# Nanobody substitutions against ribosomal protein bS6

The target is small ribosomal subunit protein bS6 from Eubacteriales.

Target sequence: MAKMVNYESIFVVNPQLEDEKIKEIIEKMKSLVESNAQLEKIEEWGKKKLAYEIAKQKEGYYVLMQFTAEPNFPAELERVYKITEGVIRYLIVKRDEKE

Starting nanobody, numbered sequentially along the chain: ELQLVESGGGLVQAGGSLTVSCAASGSISRILDMGWSRQAPGKERELVAEILAGGDTDYADTVKGRFTISRDNAKNTLYLQMNSLKPEDTAMYYCAALRLNSRGPELKDYWGQGTQVTVSG

Co-folded model of the target and the binder:
């Protein structure tokens, strides 16, 4: 039985990369989600400086995706994030229905 | 409002071991990083260990090989196992989390009130 679940993912790209490489990484992740899920939103939040001192890397290029997928897809997305040079952080979570 | 509560601190002899815990409650989604920082009297707060949402960890050079950070997602609890403790490890240990704001692209840090670790000898 295929159950569709609402997810949200944020990934962070190394802001020192050239803009063209950053866009290439973003397109790679967008295409992956489009091929395996129902992409509902993608937002480039852009380069951010953190006022926060817990993490060693204080800057990043932040991208949000919201999508609906079968529960096995987040593991594949996580795998691709981990092997993609330039993705320095990521998060995948189930979405609250009202968000 | 993410809330972080540390526990497990105490007095321990040099060379000993101690585990501190941090229970997370409230708004626990969207946590990008968690970690432990410490502050000794008269010193600035320093990052000791961190764990990213994907599981990757990193440590300060001063604790590498002696401390281990881990996270139990089912219990929403962060741990720091401290082995081969030294007097210079004496500090207040703070749990911290970097969380994405639910309404926008803002990152916010959350901190517990700390748990004291004192290493004698």

None of these binders has been made or tested, so structures and binding outcomes alike are computed predictions.

1. With glutamate in place of Asp58 in the binder's CDR2, the candidate scores level with the starting design, our reference until something scores above it. Asp58 lies against target Lys56 and forms a salt bridge with it. The longer glutamate keeps the charge but finds no lasting partner, and binder Leu98 also loses contact with target Tyr52. Neither interaction seems essential in this setting.

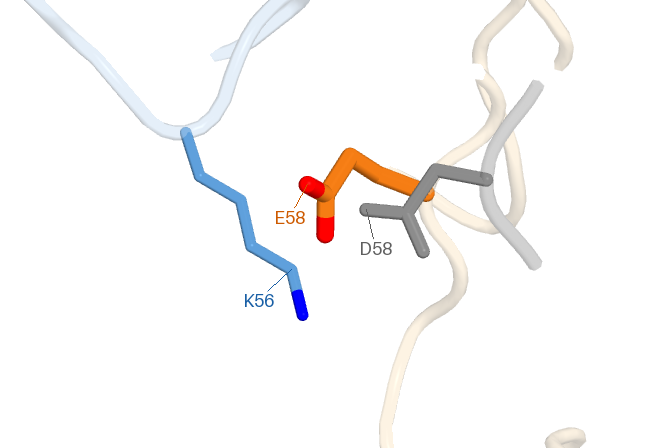
Glutamate (orange) in place of binder Asp58 (gray), with target Lys56 in blue. The close-ups each come from a single predicted structure, whose polar contacts are dashed; only those that persist from model to model count as bonds in the text.

2. Aspartate in place of Gly104, in CDR3, leaves predicted affinity about the same. The glycine only grazes target Trp45, and the aspartate makes no stable contact with the target. Elsewhere, binder Asp109 comes away from target Tyr52. The loop appears to accept a charged side chain here without gaining from it, and the reference stays.

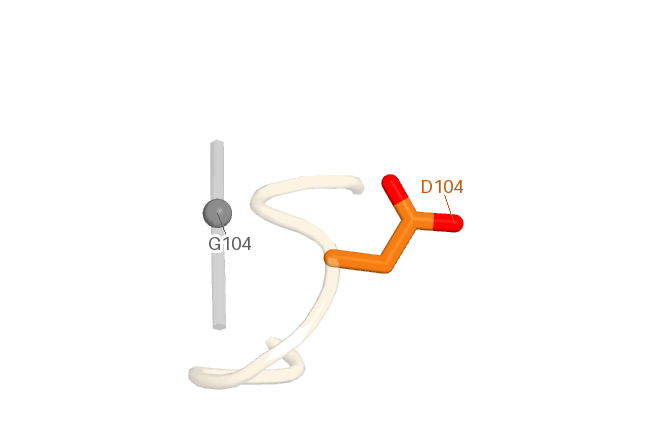
Aspartate in place of binder Gly104, with the old binder superimposed on the new pose.

3. Phenylalanine in place of Glu50, in CDR2, is predicted to bind about as well as the reference. The glutamate brushes target Ile54, Ala55 and Lys56, while the ring reaches only Ile54, and just as lightly. Binder Leu52 picks up a contact with target Arg89. The added hydrophobic surface apparently finds little to cover, and Glu50 remains.

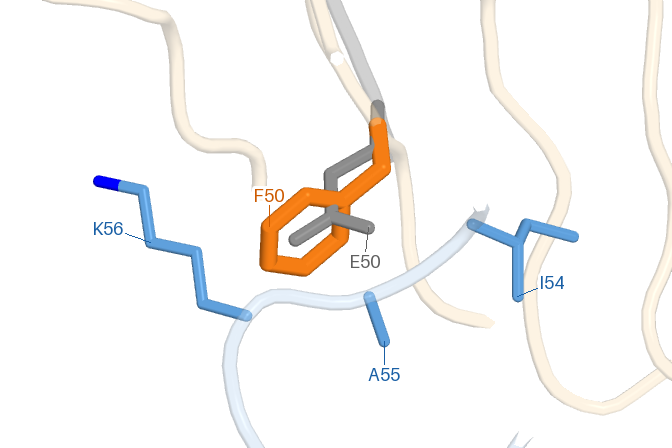
Phenylalanine in place of binder Glu50, beside target Ile54, Ala55 and Lys56.

4. This candidate has two CDR3 substitutions, glutamate in place of Leu98 and proline in place of Asp109, and computed binding hardly moves. Both original residues rest against target Tyr52. Glu98 keeps that contact and extends to target Ala51, whereas Pro109 merely skims Ala51. This patch may tolerate quite different chemistry, or the two effects may cancel; neither substitution is kept.

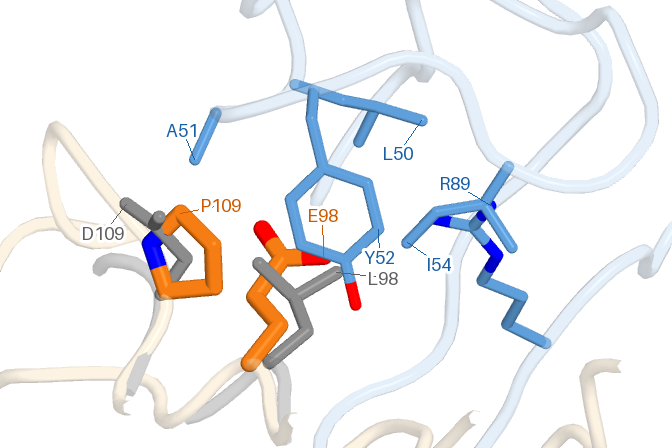
Glutamate in place of binder Leu98 and proline in place of Asp109, with target Leu50, Ala51, Tyr52, Ile54 and Arg89.

5. Methionine in place of Gly54, in CDR2, scores alongside the reference. The glycine has only glancing contact with target Glu78, Lys82 and Tyr90, and methionine supplies a flexible side chain that settles against Tyr90. Such a pairing with an aromatic residue is chemically reasonable, but it brings no evident benefit, so the glycine stays.

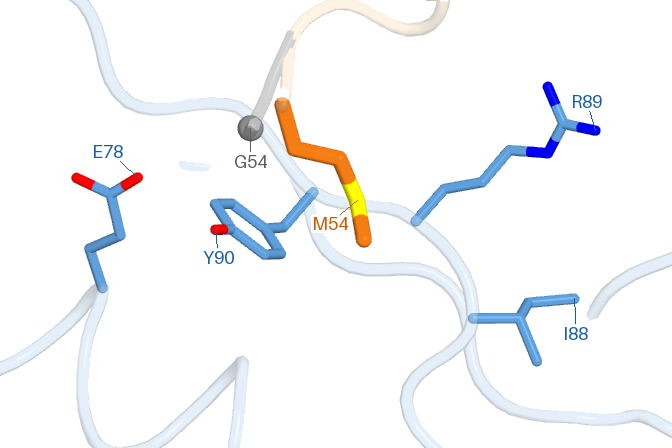
Methionine in place of binder Gly54, near target Glu78, Ile88, Arg89 and Tyr90.

6. With histidine in place of Arg30 in CDR1 and methionine in place of Leu107 in CDR3, predicted affinity is essentially unchanged. The arginine's salt bridge to target Glu8 becomes a hydrogen bond from histidine, which also leans on target Val93. Methionine meets target Leu50 and Tyr62, just as leucine does. Each replacement plausibly preserves enough of the original role, and the starting design remains the reference.

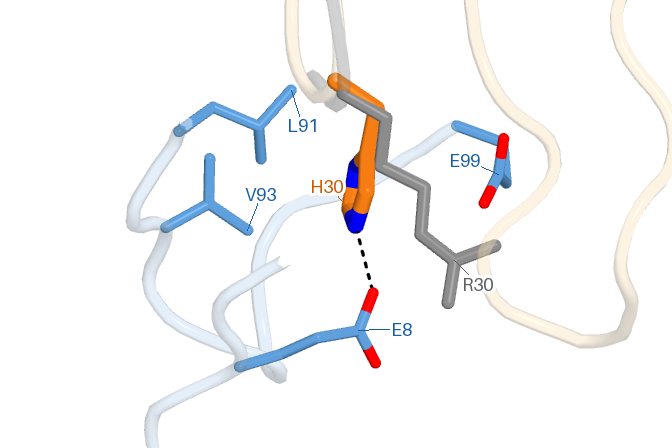
Histidine in place of binder Arg30, with target Glu8, Leu91, Val93 and Glu99.

7. Arginine in place of Pro105, in CDR3, scores far above the reference. Proline sits against target Trp45 and Lys48. Arginine still lies along Trp45, but also forms a salt bridge with target Glu43 and a hydrogen bond to the backbone of target Glu44. A long side chain ending in a positively charged hydrogen-bond donor probably suits this aromatic, acidic strand. Elsewhere, binder Arg30 meets target Glu99, binder Leu32 meets target Tyr90, and binder Glu50 gains a salt bridge to target Arg89, so some of the benefit may come from a better overall fit. This candidate becomes the reference.

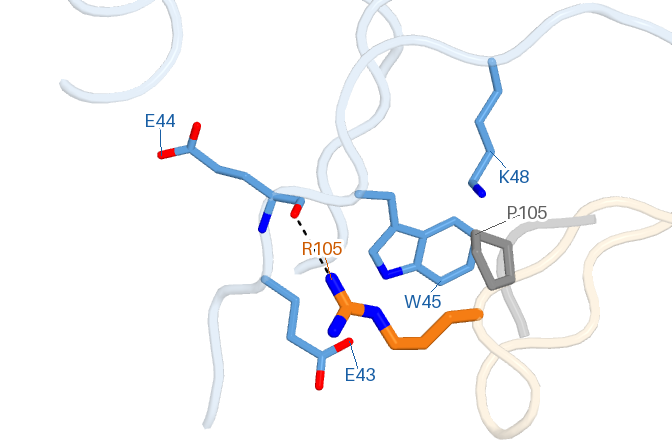
Arginine in place of binder Pro105, with target Glu43, Glu44, Trp45 and Lys48.

8. Phenylalanine in place of Leu107, in CDR3, leaves computed binding about where it is. Leucine touches target Tyr62, and the larger ring reaches target Ile10 as well. However, binder Leu32 loses target Leu91, and binder Arg105 loses its hydrogen bond to target Glu44. Together with the methionine candidate, this suggests that several hydrophobic side chains serve at position 107. Leucine is retained.

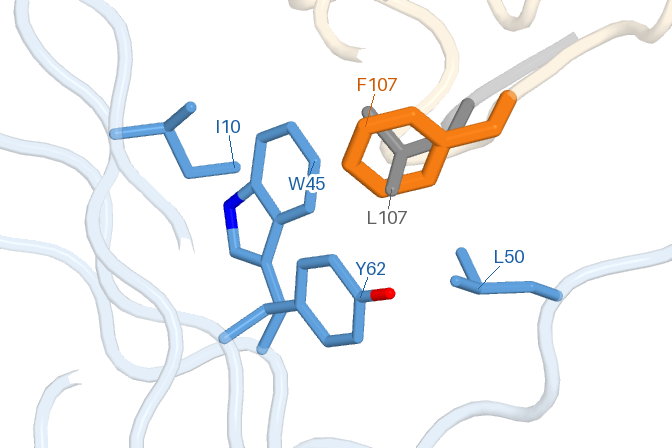
Phenylalanine in place of binder Leu107, among target Ile10, Trp45, Leu50 and Tyr62.

9. With phenylalanine in place of Ile31, in CDR1, the candidate is predicted to bind better. Both side chains only graze target Leu91, so direct contact does not explain the gain. Nearby, binder Arg30 trades target Glu99 for Val93, binder Leu100 gains target Glu8, and binder Leu32 loses target Leu91. The ring may act indirectly by adjusting the loops. Phe31 joins Arg105 in the new reference.

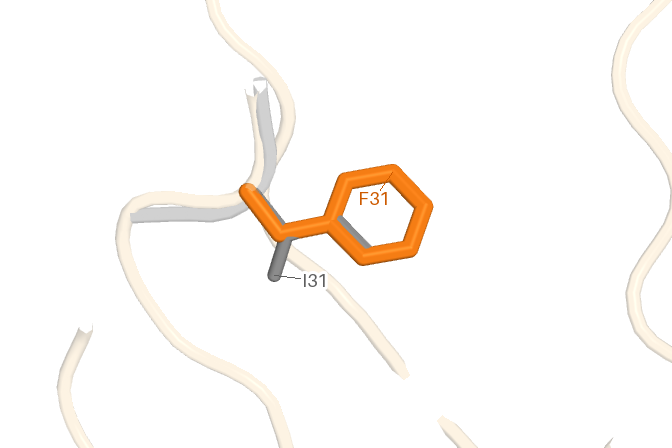
Phenylalanine in place of binder Ile31, with no target residue near enough to draw.

10. Tyrosine in place of Leu32 in CDR1, together with valine in place of Ala96 in CDR3, sends computed binding sharply down. Leu32 fits against target Arg89 and Tyr90; tyrosine keeps Arg89, gives up Tyr90 and spreads over target Ile10, Val12 and Leu91. Binder position 96 switches from target Tyr52 to Ile54, and binder Leu107 loses target Tyr62. Added bulk may disturb the fit, though the pair does not tell us which substitution is responsible. Both are dropped.

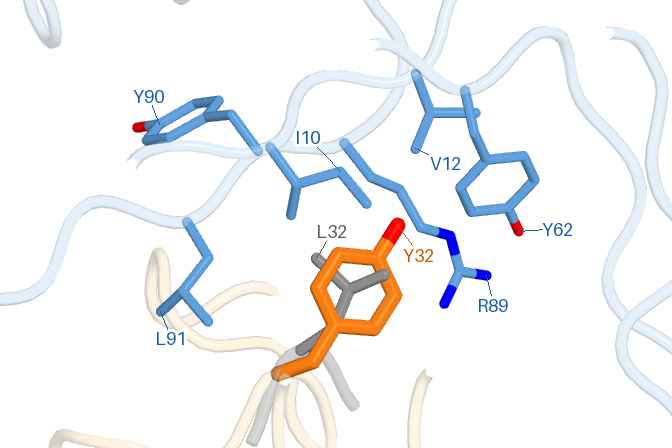
Tyrosine in place of binder Leu32, with target Ile10, Val12, Tyr62, Arg89, Tyr90 and Leu91.

11. For threonine in place of Arg30 in CDR1 and lysine in place of Leu100 in CDR3, predicted affinity is lower. Threonine keeps the contact with target Val93 but lacks arginine's salt bridge to target Glu8 and its hydrogen bond to the target Lys94 backbone. Lysine forms its own bridge to Glu8 and retains target Ile10 and Trp45, while losing Leu91. Binder Ser102 lets go of target Glu8 and Leu64, and binder Arg105 of target Glu44, although binder Asp58 regains its bridge to target Lys56. Moving the positive charge seems a poor substitute for the original network, but the two effects cannot be separated. The reference stands.

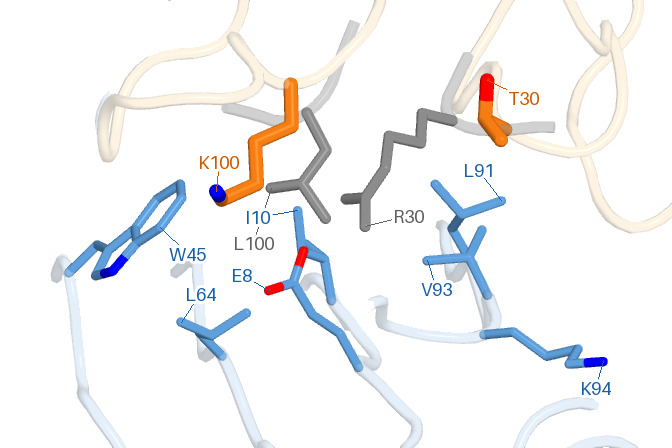
Lysine in place of binder Leu100 and threonine in place of Arg30, with target Glu8, Ile10, Trp45, Leu64, Leu91, Val93 and Lys94.

12. A candidate with tyrosine in place of Asp33 in CDR1 and isoleucine in place of Arg105 in CDR3 scores far below the reference. Position 33 exchanges a salt bridge to target Arg89 for contact with target Ile54. Isoleucine keeps target Trp45 and adds Leu64, but its side chain cannot hydrogen-bond to the target Glu44 backbone. Binder Leu100 loses Trp45, and binder Ser102 loses target Glu8 and Leu64; new contacts from binder Leu98 to target Leu50 and binder Leu107 to Trp45 do not compensate. Given candidate 7, removing the arginine is a likely cause, though the tyrosine may contribute. Neither substitution goes forward.

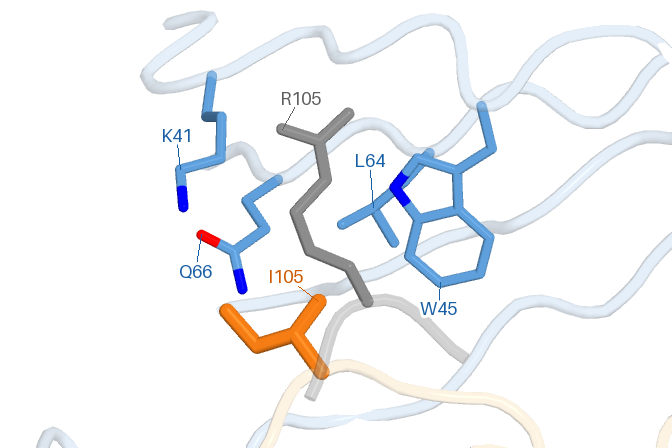
Isoleucine in place of binder Arg105, with the old binder superimposed on the new pose, near target Lys41, Trp45, Leu64 and Gln66.

13. Isoleucine in place of Glu106, in CDR3, is predicted to bind worse. Either residue makes only marginal contact with target Trp45, so the contacts offer no explanation. A branched, nonpolar side chain might alter the loop's preferred shape next to binder Arg105, but that is conjecture. Glu106 stays.

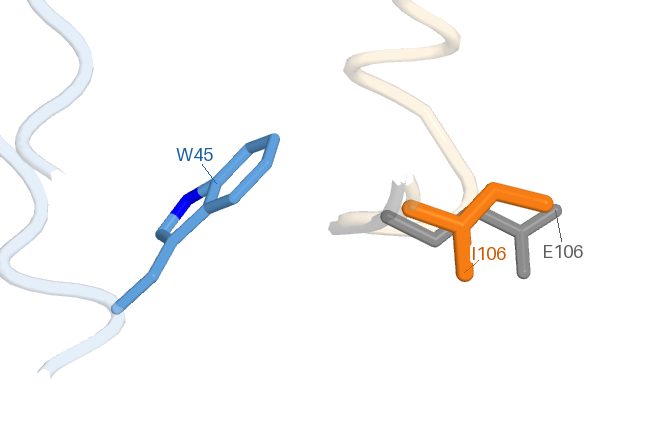
Isoleucine in place of binder Glu106, beside target Trp45.

14. With phenylalanine in place of Leu32 in CDR1, computed binding goes down. The ring keeps leucine's contacts with target Arg89 and Tyr90 and adds target Ile10, Val12 and Leu91, so touching more of the target is no guarantee of a better design. This result and the tyrosine candidate both fit the idea that an aromatic ring is too bulky or awkwardly shaped here. The reference keeps leucine.

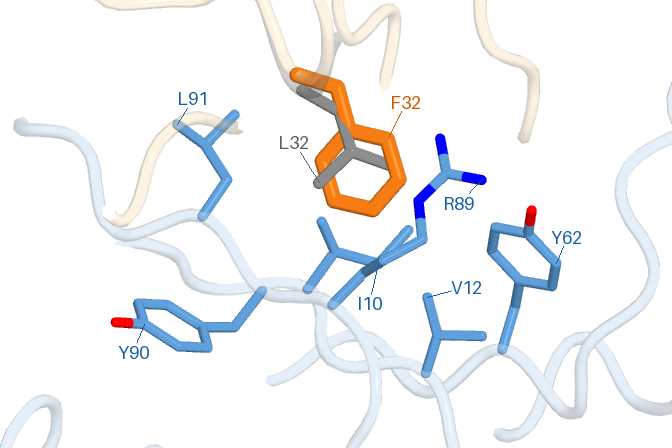
Phenylalanine in place of binder Leu32, with target Ile10, Val12, Tyr62, Arg89, Tyr90 and Leu91.

15. Isoleucine in place of Met34, in CDR1, scores below the reference. Methionine just brushes target Tyr52 and isoleucine has no persistent target contact, while binder Leu107 gains target Trp45. These small shifts hardly account for the loss. This position usually points into a nanobody's core, so methionine may support CDR1 from beneath, and it is retained.

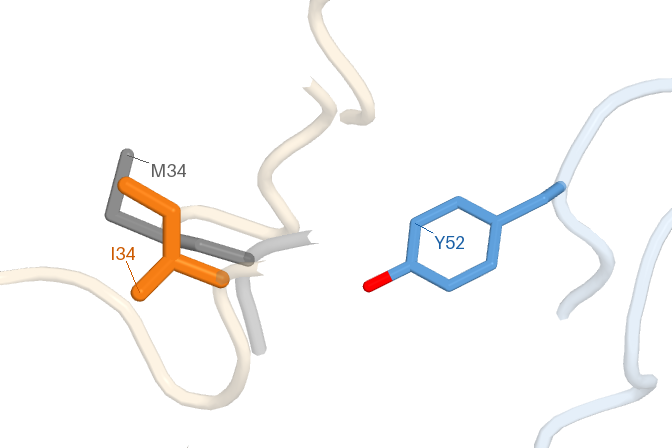
Isoleucine in place of binder Met34, near target Tyr52.

16. When CDR3 carries methionine in place of Ala97 and asparagine in place of Arg103, predicted affinity is lower. Position 97 has no stable target contact in either form, and position 103 shifts its light touch from target Glu99 to Glu8 and Gln66. Around them, binder Leu100 loses target Trp45, binder Ser102 loses target Glu8 and Leu64, and binder Arg105 approaches the similarly charged target Lys41. Binder Leu98 and Leu107 gain target Leu50 and Trp45, respectively. The loop appears to settle less favorably, through either substitution or both, and the reference is unchanged.

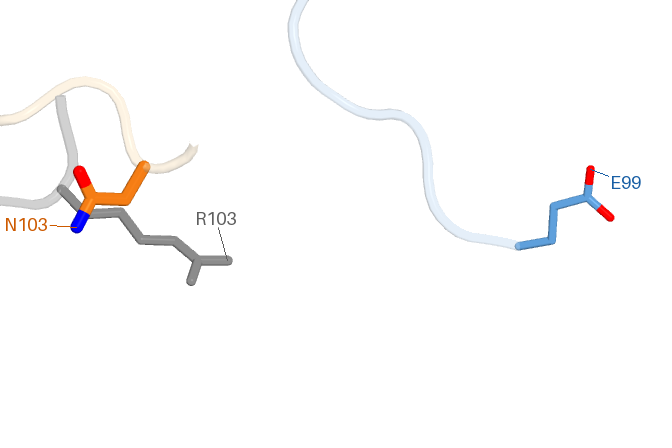
Asparagine in place of binder Arg103, with target Glu99.

17. With threonine in place of both Asp33 in CDR1 and Leu52 in CDR2, computed binding goes up. Thr33 gives up the salt bridge to target Arg89 and rests against target Ile54, while Thr52 maintains leucine's contact with Arg89. Threonine's methyl group may suit the nonpolar Ile54, and Arg89 still has an acidic partner in binder Glu50. Tyrosine at position 33 also reaches Ile54 in candidate 12, so that contact alone assures nothing. The gain belongs to the pair, and both enter the reference.

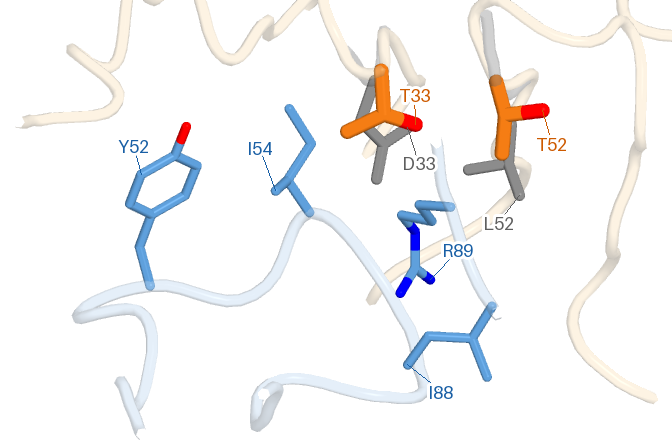
Threonine in place of binder Asp33 and Leu52, with target Tyr52, Ile54, Ile88 and Arg89.

The best design of the series is candidate 17, which differs from the start by Phe31, Thr33, Thr52 and Arg105. It is predicted to bind far better than the starting nanobody, and its interface is modelled with confidence.

Final sequence: ELQLVESGGGLVQAGGSLTVSCAASGSISRFLTMGWSRQAPGKERELVAEITAGGDTDYADTVKGRFTISRDNAKNTLYLQMNSLKPEDTAMYYCAALRLNSRGRELKDYWGQGTQVTVSG

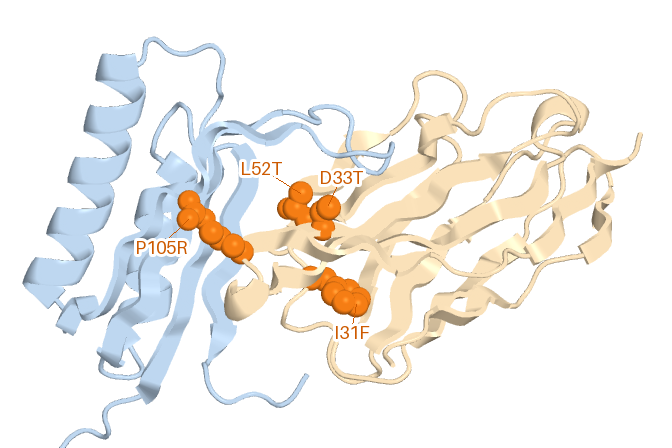
The final complex, with the target pale blue, the binder pale orange and the side chains that differ from the start as orange spheres.

Against this target, the predictions most clearly favor arginine at binder position 105, lying along target Trp45 and hydrogen-bonding to the Glu44 backbone; its bridge to target Glu43 does not persist in the final model. Beside it, they favor a nonpolar center with polar support. Binder Leu100 covers target Ile10, Trp45, Leu64 and Leu91, while binder Arg30 and Ser102 engage target Glu8. At binder position 107, leucine, methionine and phenylalanine all appear acceptable against target Tyr62.

Around target Arg89 and Ile54, the preferred binder side chains are modest in size: leucine at 32 and the threonine pair at 33 and 52, with Glu50 supplying the countercharge. Binder Leu47 and Ala96 add nonpolar contact with Ile54, whereas the bridge from binder Asp58 to target Lys56 seems dispensable, at least in the starting design.

The predictions argue against aromatic rings at binder position 32 and against combinations that pull binder Ser102 away from target Glu8 and Leu64. They also favor phenylalanine, methionine and glutamate over isoleucine at binder positions 31, 34 and 106, respectively, so a residue that scarcely meets the target should not be assumed free to change.